# Antibody Fv variants against a ParB-like nuclease domain protein

Target, a ParB-like nuclease domain protein from Pseudomonadota: MNLRKQYHFRKSEKGDLLVWDVLKLIEKAKDLIPKLISISLIKEIDENYWYEIGDSEPTCASLIEHIKLINDANLDYPIILSKDGRVMDGMHRVCKAIILGEKEIKVFQFKEDIPPDYINIDINELQYD

Starting Fv (chains H: and L:, each numbered sequentially; target residues carry no prefix): VH: QVQLQESGPGLVKPSETLSLTCTVSGFSITGKAYHWVRQAPGKGLEWLGVIDDDGDSEYNTPFTSRLTISVDTSKNQFSLKLSSVTAADTAVYYCARQKQQAFAHWGQGTLVTVSS VL: EIVLTQSPDFQSVTPKEKVTITCRASQSVGSDLHWYQQKPDQSPKLLIKHVSTLLSGIPSRFSGSGSGTDFTLTINSLEAEDAATYYCQQYLGFPATFGQGTKLEIK

Co-folded model of the target and the binder:
């Protein structure tokens, strides 16, 4: 599997930028028991997800790039959920499963909050592979 | 060093319940998943199920009606009960500790014979 | 469920030979493919995790390769103590499954 380094971003209630290294999340998630759950439990599909942070806008060009990623998603890989059920990795897989009419999706769900790897880092300093 | 040890009766009569315990030493069972795997004489490995320290479990489909896996964190143990056994359930039963989807540590195994 | 099919089922080999064992998954397991050695009357022993990562203490003559559906375990110069049955395993999703095994014997 060719994994590229990527990051998961959230804003805290105080407005801090929280950043997780997705490769580290995947490593931690592999110690969990994988589950098959109803897609209806993924409530975050109804929220602003990709365009919440930074300057990105839902332009046609941006939407096309997300559509390409959805088409290329592999549903064999479990998505990663936080303790409270928010998607930390795999939103393109969720979208693909919905488009295909699937009722269930494979997940790893953390049983505890995972501390971010960075807080308020300059995003230009993040390393990508 | 993590060590796993299976224990229980070596002989079980048909239609009765096979009951085994895996004792984990050298490490707390907290935060890890543990598996039961069996091997009939001369045959390959067959995955039975998994449990974690919170009692969350999954069973291989053929066993969902007969298998119960449980955990006792105060004793650092997890257990297997397989009801309504037949001769086909004769096997060496292993417990194993999961690390990153692989089974990194195995017990020595215990043979259970189902015979009249 | 993901079926893992190993080849060959059995092989009689001469010491110092290169031995190759394959494992084919019925659908992609990505890199979630692990190899075990089981000697007679012993528990399985994890040799290689995640396709190619050797566990500590495993001789360097063992190697693994592959991705997706096709995987290979290689023993580069077979030694007598390598006579055993070898299994591949995945747990990408439910349930975990093993290959049927490959038995190696020394001529």
């Amino acid at each position: 599997m060719n994994l590229r380094k990527q990051y998961h971003f959230r804003k805290s209630e105080k407005g801090d930028l929280l950043v997780w290294d997705v490769l580290k999340l995947i490593e931690k998630a592999k110690d969990l028991i994988p589950k098959l759950i109803s897609i209806s439990l993924i409530k975050e599909i109804d929220e602003n997800y990709w365009y919440e942070i930074g300057d990105s806008e839902p332009t046609c060009a941006s939407l096309i790039e997300h559509i390409k990623l959805i088409n290329d998603a592999n549903l064999d890989y479990p998505i990663i959920l936080s303790k409270d059920g928010r998607v930390m990795d795999g939103m393109h897989r969720v979208c693909k499963a919905i488009i295909l009419g699937e009722k269930e999706i494979k997940v790893f769900q953390f049983k505890e909050d995972i501390p971010p790897d960075y807080i308020n880092i300059d995003i230009n300093e993040l390393q990508y592979d | 060093q993590v060590q796993l040890q299976e224990s229980g009766p070596g002989l079980v009569k048909p239609s009765e319940t096979l009951s085994l315990t895996c004792t984990v030493s050298g490490f707390s069972i907290t935060g890890k998943a543990y598996h039961w795997v069996r091997q009939a004489p001369g045959k390959g490995l067959e995955w039975l199920g998994v449990i974690d320290d919170d009692g969350d479990s999954e069973y291989n489909t053929p066993f969902t009606s007969r298998l119960t896996i449980s955990v006792d964190t105060s004793k650092n143990q997890f257990s297997l009960k397989l009801s309504s056994v037949t001769a086909a359930d004769t096997a060496v039963y292993y417990c194993a500790r999961q690390k990153q989807q692989a089974f990194a540590h195995w017990g020595q195994g215990t043979l259970v014979t189902v015979s009249s | 469920e993901i079926v893992l099919t190993q080849s060959p089922d059995f092989q009689s080999v001469t010491p110092k030979e290169k031995v190759t064992i394959t494992c084919r998954a019925s659908q992609s397991v990505g890199s979630d493919l692990h190899w075990y050695q089981q000697k007679p009357d012993q528990s399985p022993k994890l040799l290689i995790k995640h396709v190619s990562t050797l566990l500590s203490g495993i001789p360097s003559r063992f190697s693994g390769s592959g991705s997706g559906t096709d995987f290979t375990l290689t023993i580069n110069s077979l030694e007598a103590e390598d006579a055993a049955t070898y299994y591949c395993q995945q747990y990408l999703g439910f349930p975990a499954t093993f290959g049927q095994g490959t038995k190696l014997e020394i001529k």

All structures and binding outcomes below were computed, with no experimental measurements behind them.

## Trial 1

For predicted binding, E to Y at position H:58 with G to V at position L:30 was harmful. H:58 traded its salt bridge with K35 for packing against I33 and K35, while L:30 traded a backbone hydrogen bond to Y77 for packing. The lost charge pair was a plausible cause. The starting design remained the template, the running best on which mutations were made.

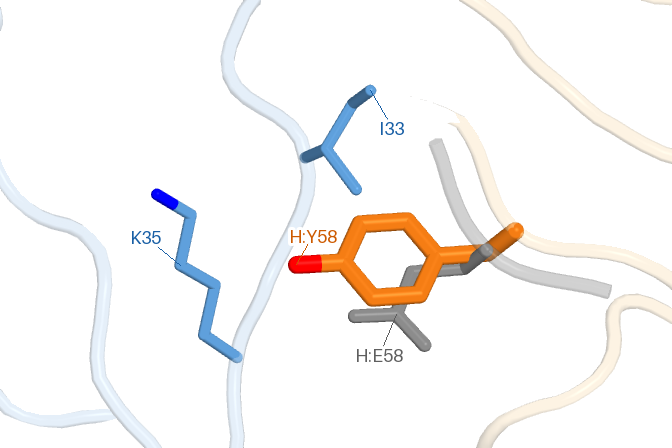
E to Y at position H:58, with the old side chain gray, the new one orange, and target residues I33 and K35 blue. Here and below, any dashes link polar atoms that lie close in one sampled model; the text follows the consensus of the predictions, so the two can differ.

## Trial 2

With Y to M at position L:91 and G to K at position L:93, predicted binding went down sharply. L:Y91 had rested against P34, and L:G93 had lacked a stable contact. The variant could not be placed reliably on the target, so its contacts offered no explanation.

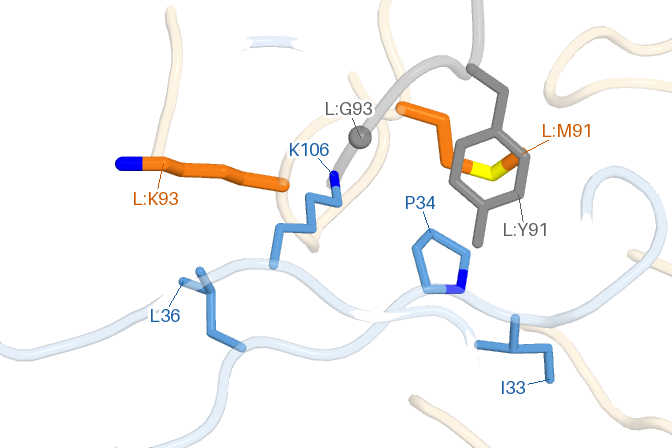
Y to M at position L:91 and G to K at position L:93, with I33, P34 and K106.

## Trial 3

Modelled affinity after K to H at position H:32 and Q to W at position H:101 was greatly reduced. H:K32 had formed a salt bridge with D31, while H:Q101 had lain against K30 and F108 and shared a backbone hydrogen bond with K30. No dependable structure emerged, leaving lost charge and excess bulk as untested explanations.

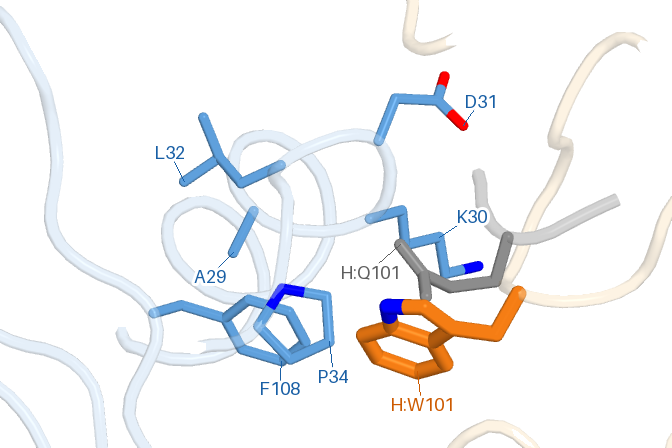
Q to W at position H:101, with K30, D31 and F108.

## Trial 4

D to W at position H:54 with F to I at position L:94 was expected to strengthen binding. H:54 exchanged its K111 salt bridge for packing against K111 and E112, and L:94, previously without a stable contact, grazed I33 and P34. H:K32 gained packing with D31, and L:L92 lost it with Y77. The indole may have suited the long aliphatic stems of K111 and E112, although neither mutation was isolated. Both entered the template.

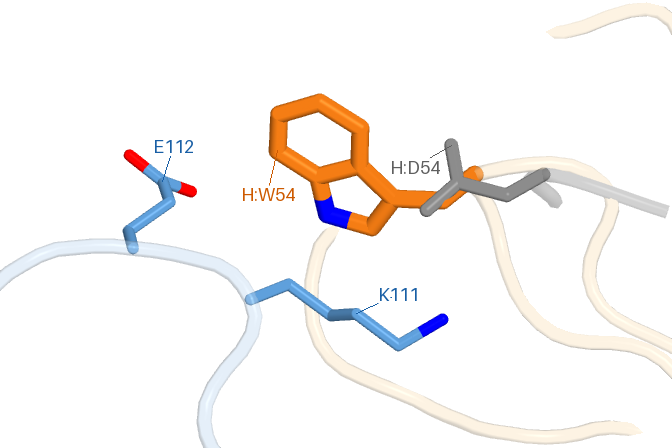
D to W at position H:54, with K111 and E112.

## Trial 5

For predicted binding, G to Q at position L:93 was beneficial. Glycine had only brushed P34, whereas glutamine lay against K106. Neighboring L:L92 gained contact with P78 and K106, although H:A33 lost I33. The longer polar side chain probably extended the interface while suiting the charged surroundings of K106. The mutation was carried forward.

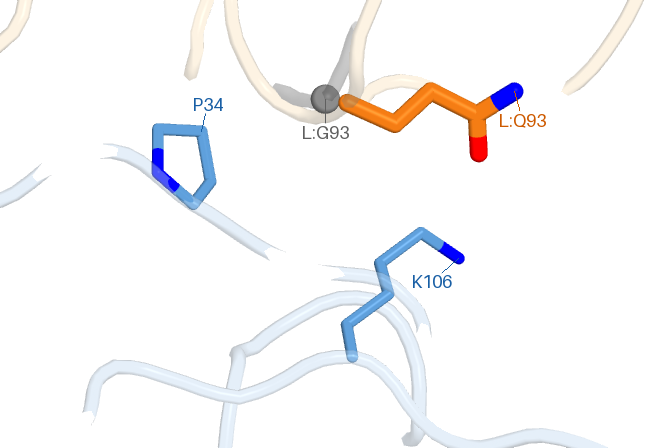
G to Q at position L:93, with P34 and K106.

## Trial 6

With L to F at position L:92, computed binding went down. Phenylalanine kept leucine's contacts with D76 and K106 but not with P78. L:Q93 also lost K106, while H:A33 regained I33. The rigid ring may have fitted poorly enough to displace its neighbor.

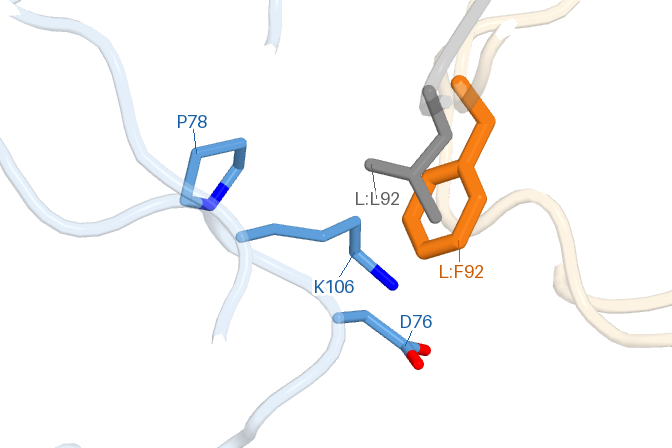
L to F at position L:92, with D76, P78 and K106.

## Trial 7

Predicted affinity after D to M at position H:52 and Y to V at position L:91 was greatly reduced. H:52 kept I33 and added L32 but lost its K111 salt bridge, and L:91 retained only a marginal contact with P34. The bridges from H:D56 to K111 and H:E58 to K35 also disappeared. Disruption of this charge network probably outweighed new packing of H:A33 and L:I94 against I33.

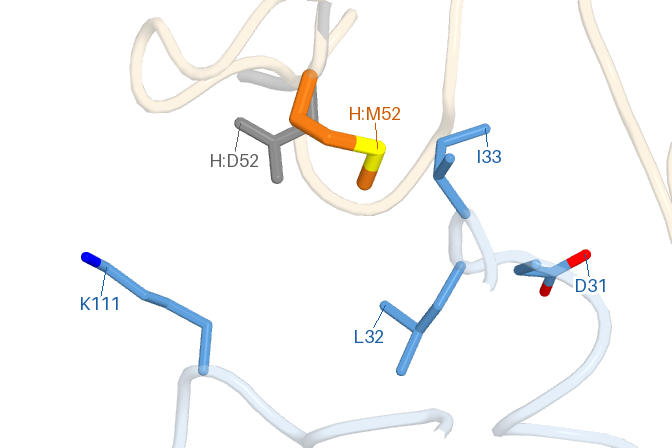
D to M at position H:52, with L32, I33 and K111.

## Trial 8

D to V at position L:32 with Y to F at position L:91 was expected to strengthen binding. L:32 made no stable contact in either form, and L:91 stayed against P34. H:A33 and L:I94 gained packing with I33, while H:Q100 lost a hydrogen bond to E27. Removing a charge and a hydroxyl may have eased burial of this surface, but the contacts did not show which mattered. Both mutations joined the template.

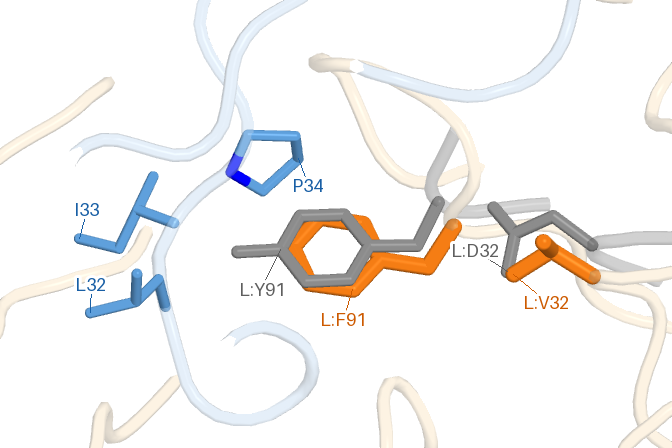
Y to F at position L:91 and D to V at position L:32, with target residues L32, I33 and P34.

## Trial 9

For modelled binding, W to Y at position H:54 with Q to W at position H:98 was very harmful. H:Y54 kept the K111 packing and added a hydrogen bond to E112. H:W98 rested against D31, giving up glutamine's hydrogen bonds to the backbone of K30 and L32. Packing with F108, K106 and I33 was lost elsewhere, suggesting that bulk at H:98 had shifted the interface.

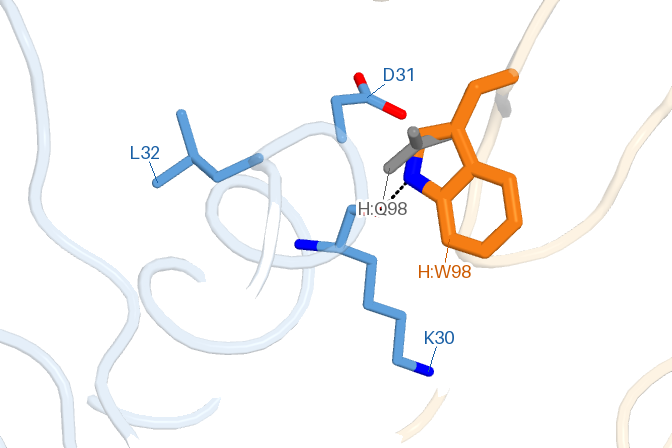
Q to W at position H:98, with K30, D31 and L32.

## Trial 10

With E to D at position H:58, predicted binding stayed about level, and the template was kept. Aspartate preserved the K35 salt bridge but not the accompanying packing. Alongside trial 1, this suggested that charge mattered more than length here.

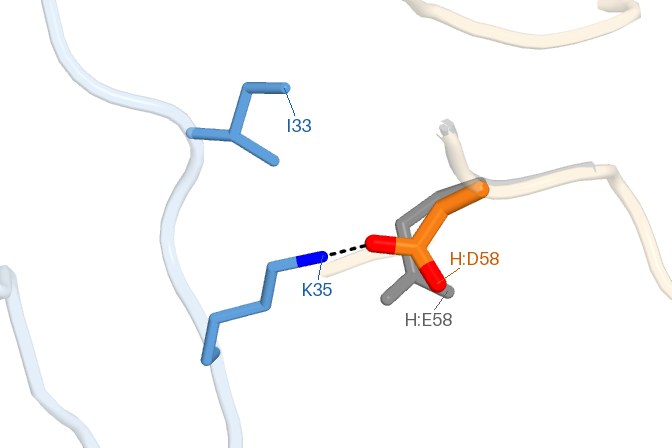
E to D at position H:58, with I33 and K35.

## Trial 11

Computed affinity after D to T at position H:56 and S to N at position L:28 was reduced. H:D56 had bridged both K35 and K111, whereas threonine only hydrogen-bonded to K111, and H:E58 lost K35 as well. L:28 kept its hydrogen bond to D76 and added packing, making the missing carboxylate the likelier cause.

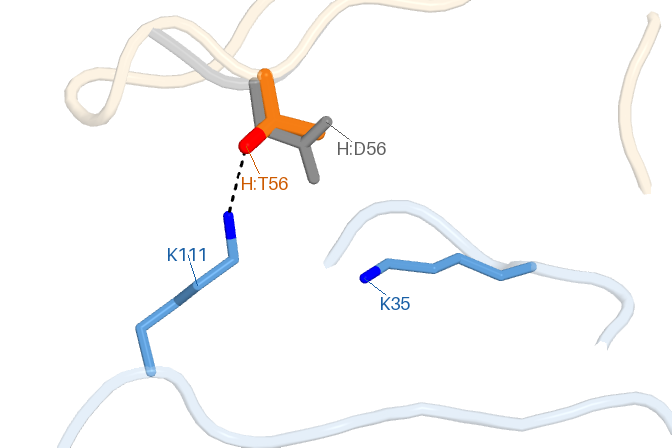
D to T at position H:56, with K35 and K111.

## Trial 12

S to V at position L:31 with L to N at position L:92 was expected to leave binding essentially unchanged. L:31 skimmed Y77 in both forms. L:92 replaced packing against D76, P78 and K106 with a hydrogen bond to the D76 backbone, which may have compensated. Neither mutation was retained.

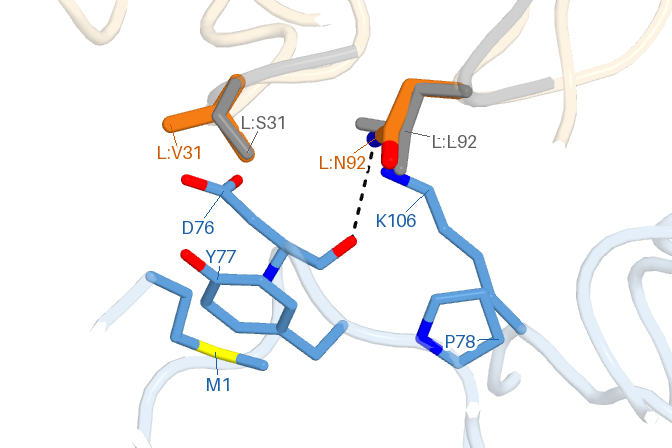
L to N at position L:92 and S to V at position L:31, with D76, Y77, P78 and K106.

## Trial 13

For predicted binding, K to Y at position H:32 was inconsequential. Lysine's salt bridge and packing with D31 gave way to a glancing contact, implying that this charge pair contributed little overall. The template kept lysine.

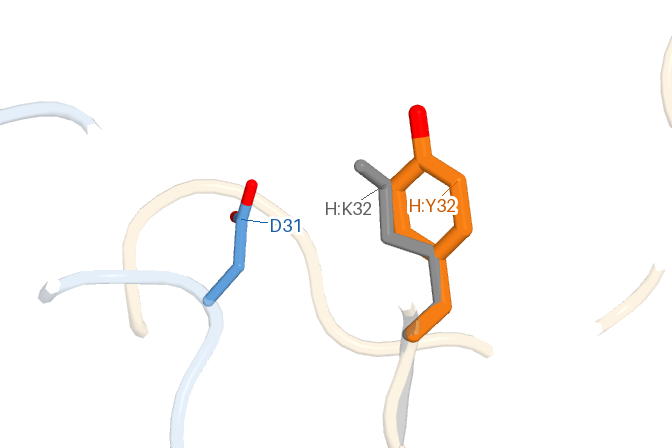
K to Y at position H:32, with D31.

## Trial 14

With G to V at position L:30 and F to S at position L:91, modelled binding held roughly steady. L:30 went from grazing D76 and Y77 to packing against them, while L:91 largely withdrew from P34. L:I94 picked up P34 and L:Q93 hydrogen-bonded to K106, but H:Q101 lost F108 and L:L92 lost D76 and K106. Gains and losses apparently balanced, and the template stood.

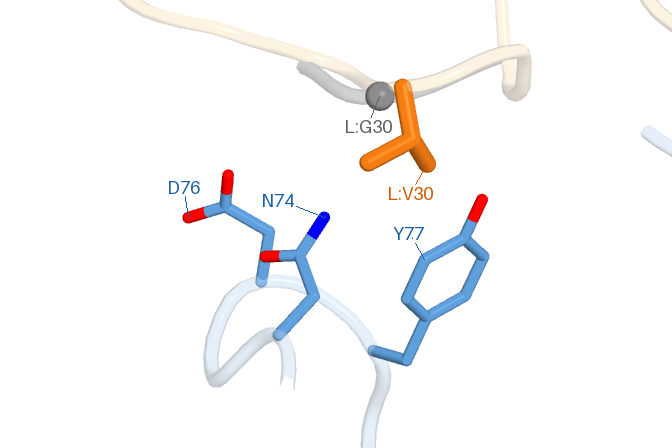
G to V at position L:30, with N74, D76 and Y77.

## Trial 15

Predicted affinity after W to I at position H:54 and H to Q at position L:50 was reduced. Isoleucine still lay against K111, and L:50 lost a faint contact with K30. A smaller surface at H:54 may have contributed, but these modest contact changes did not clearly explain the result.

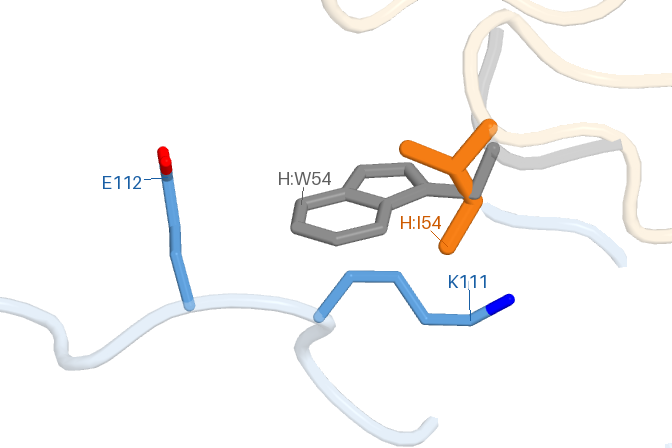
W to I at position H:54, with K111 and E112.

## Trial 16

S to T at position L:28 with L to P at position L:92 was expected to weaken binding severely. L:28 lost its hydrogen bond to D76, and L:92 moved from D76, P78 and K106 to P34 and F108. L:Q93 lost K106, H:Q101 lost F108 and H:D56 lost its K35 bridge, despite new contacts from H:S57 to K35 and L:I94 to P34. Proline's constrained backbone may have reshaped CDR-L3.

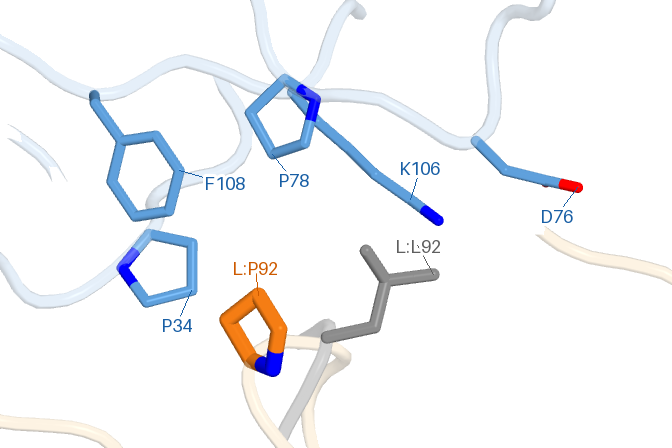
L to P at position L:92, with P34, D76, P78, K106 and F108.

## Final design and target preferences

The best design came from trial 8 and was predicted to bind far better than the start. It carried H:W54, L:V32, L:F91, L:Q93 and L:I94.

Final sequence: VH: QVQLQESGPGLVKPSETLSLTCTVSGFSITGKAYHWVRQAPGKGLEWLGVIDDWGDSEYNTPFTSRLTISVDTSKNQFSLKLSSVTAADTAVYYCARQKQQAFAHWGQGTLVTVSS VL: EIVLTQSPDFQSVTPKEKVTITCRASQSVGSVLHWYQQKPDQSPKLLIKHVSTLLSGIPSRFSGSGSGTDFTLTINSLEAEDAATYYCQQFLQIPATFGQGTKLEIK

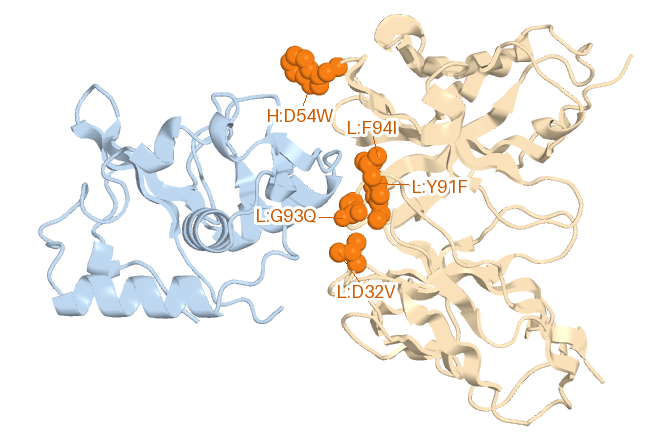
The final complex, with the target pale blue, the binder pale orange and side chains differing from the start as orange spheres.

The predictions favored acidic side chains at H:52, H:56 and H:58 facing K35 and K111, with either acid serving at H:58, and tryptophan at H:54 against K111. The hydrophobic I33 and P34 were met by nonpolar H:A33, H:V50, L:F91 and L:I94. Glutamines at H:98, H:100 and H:101 hydrogen-bonded along the stretch from E27 to L32, while L:L92 and L:Q93 covered the patch formed by D76, P78 and K106. Neither lysine at H:32 nor a ring at L:91 appeared indispensable, and asparagine was tolerated at L:92.

The predictions disfavored phenylalanine at L:92. They also disfavored variants with proline there, tryptophan at H:98 or H:101, or a neutral residue at H:52, H:56 or H:58, although each of these was tested only alongside a second mutation.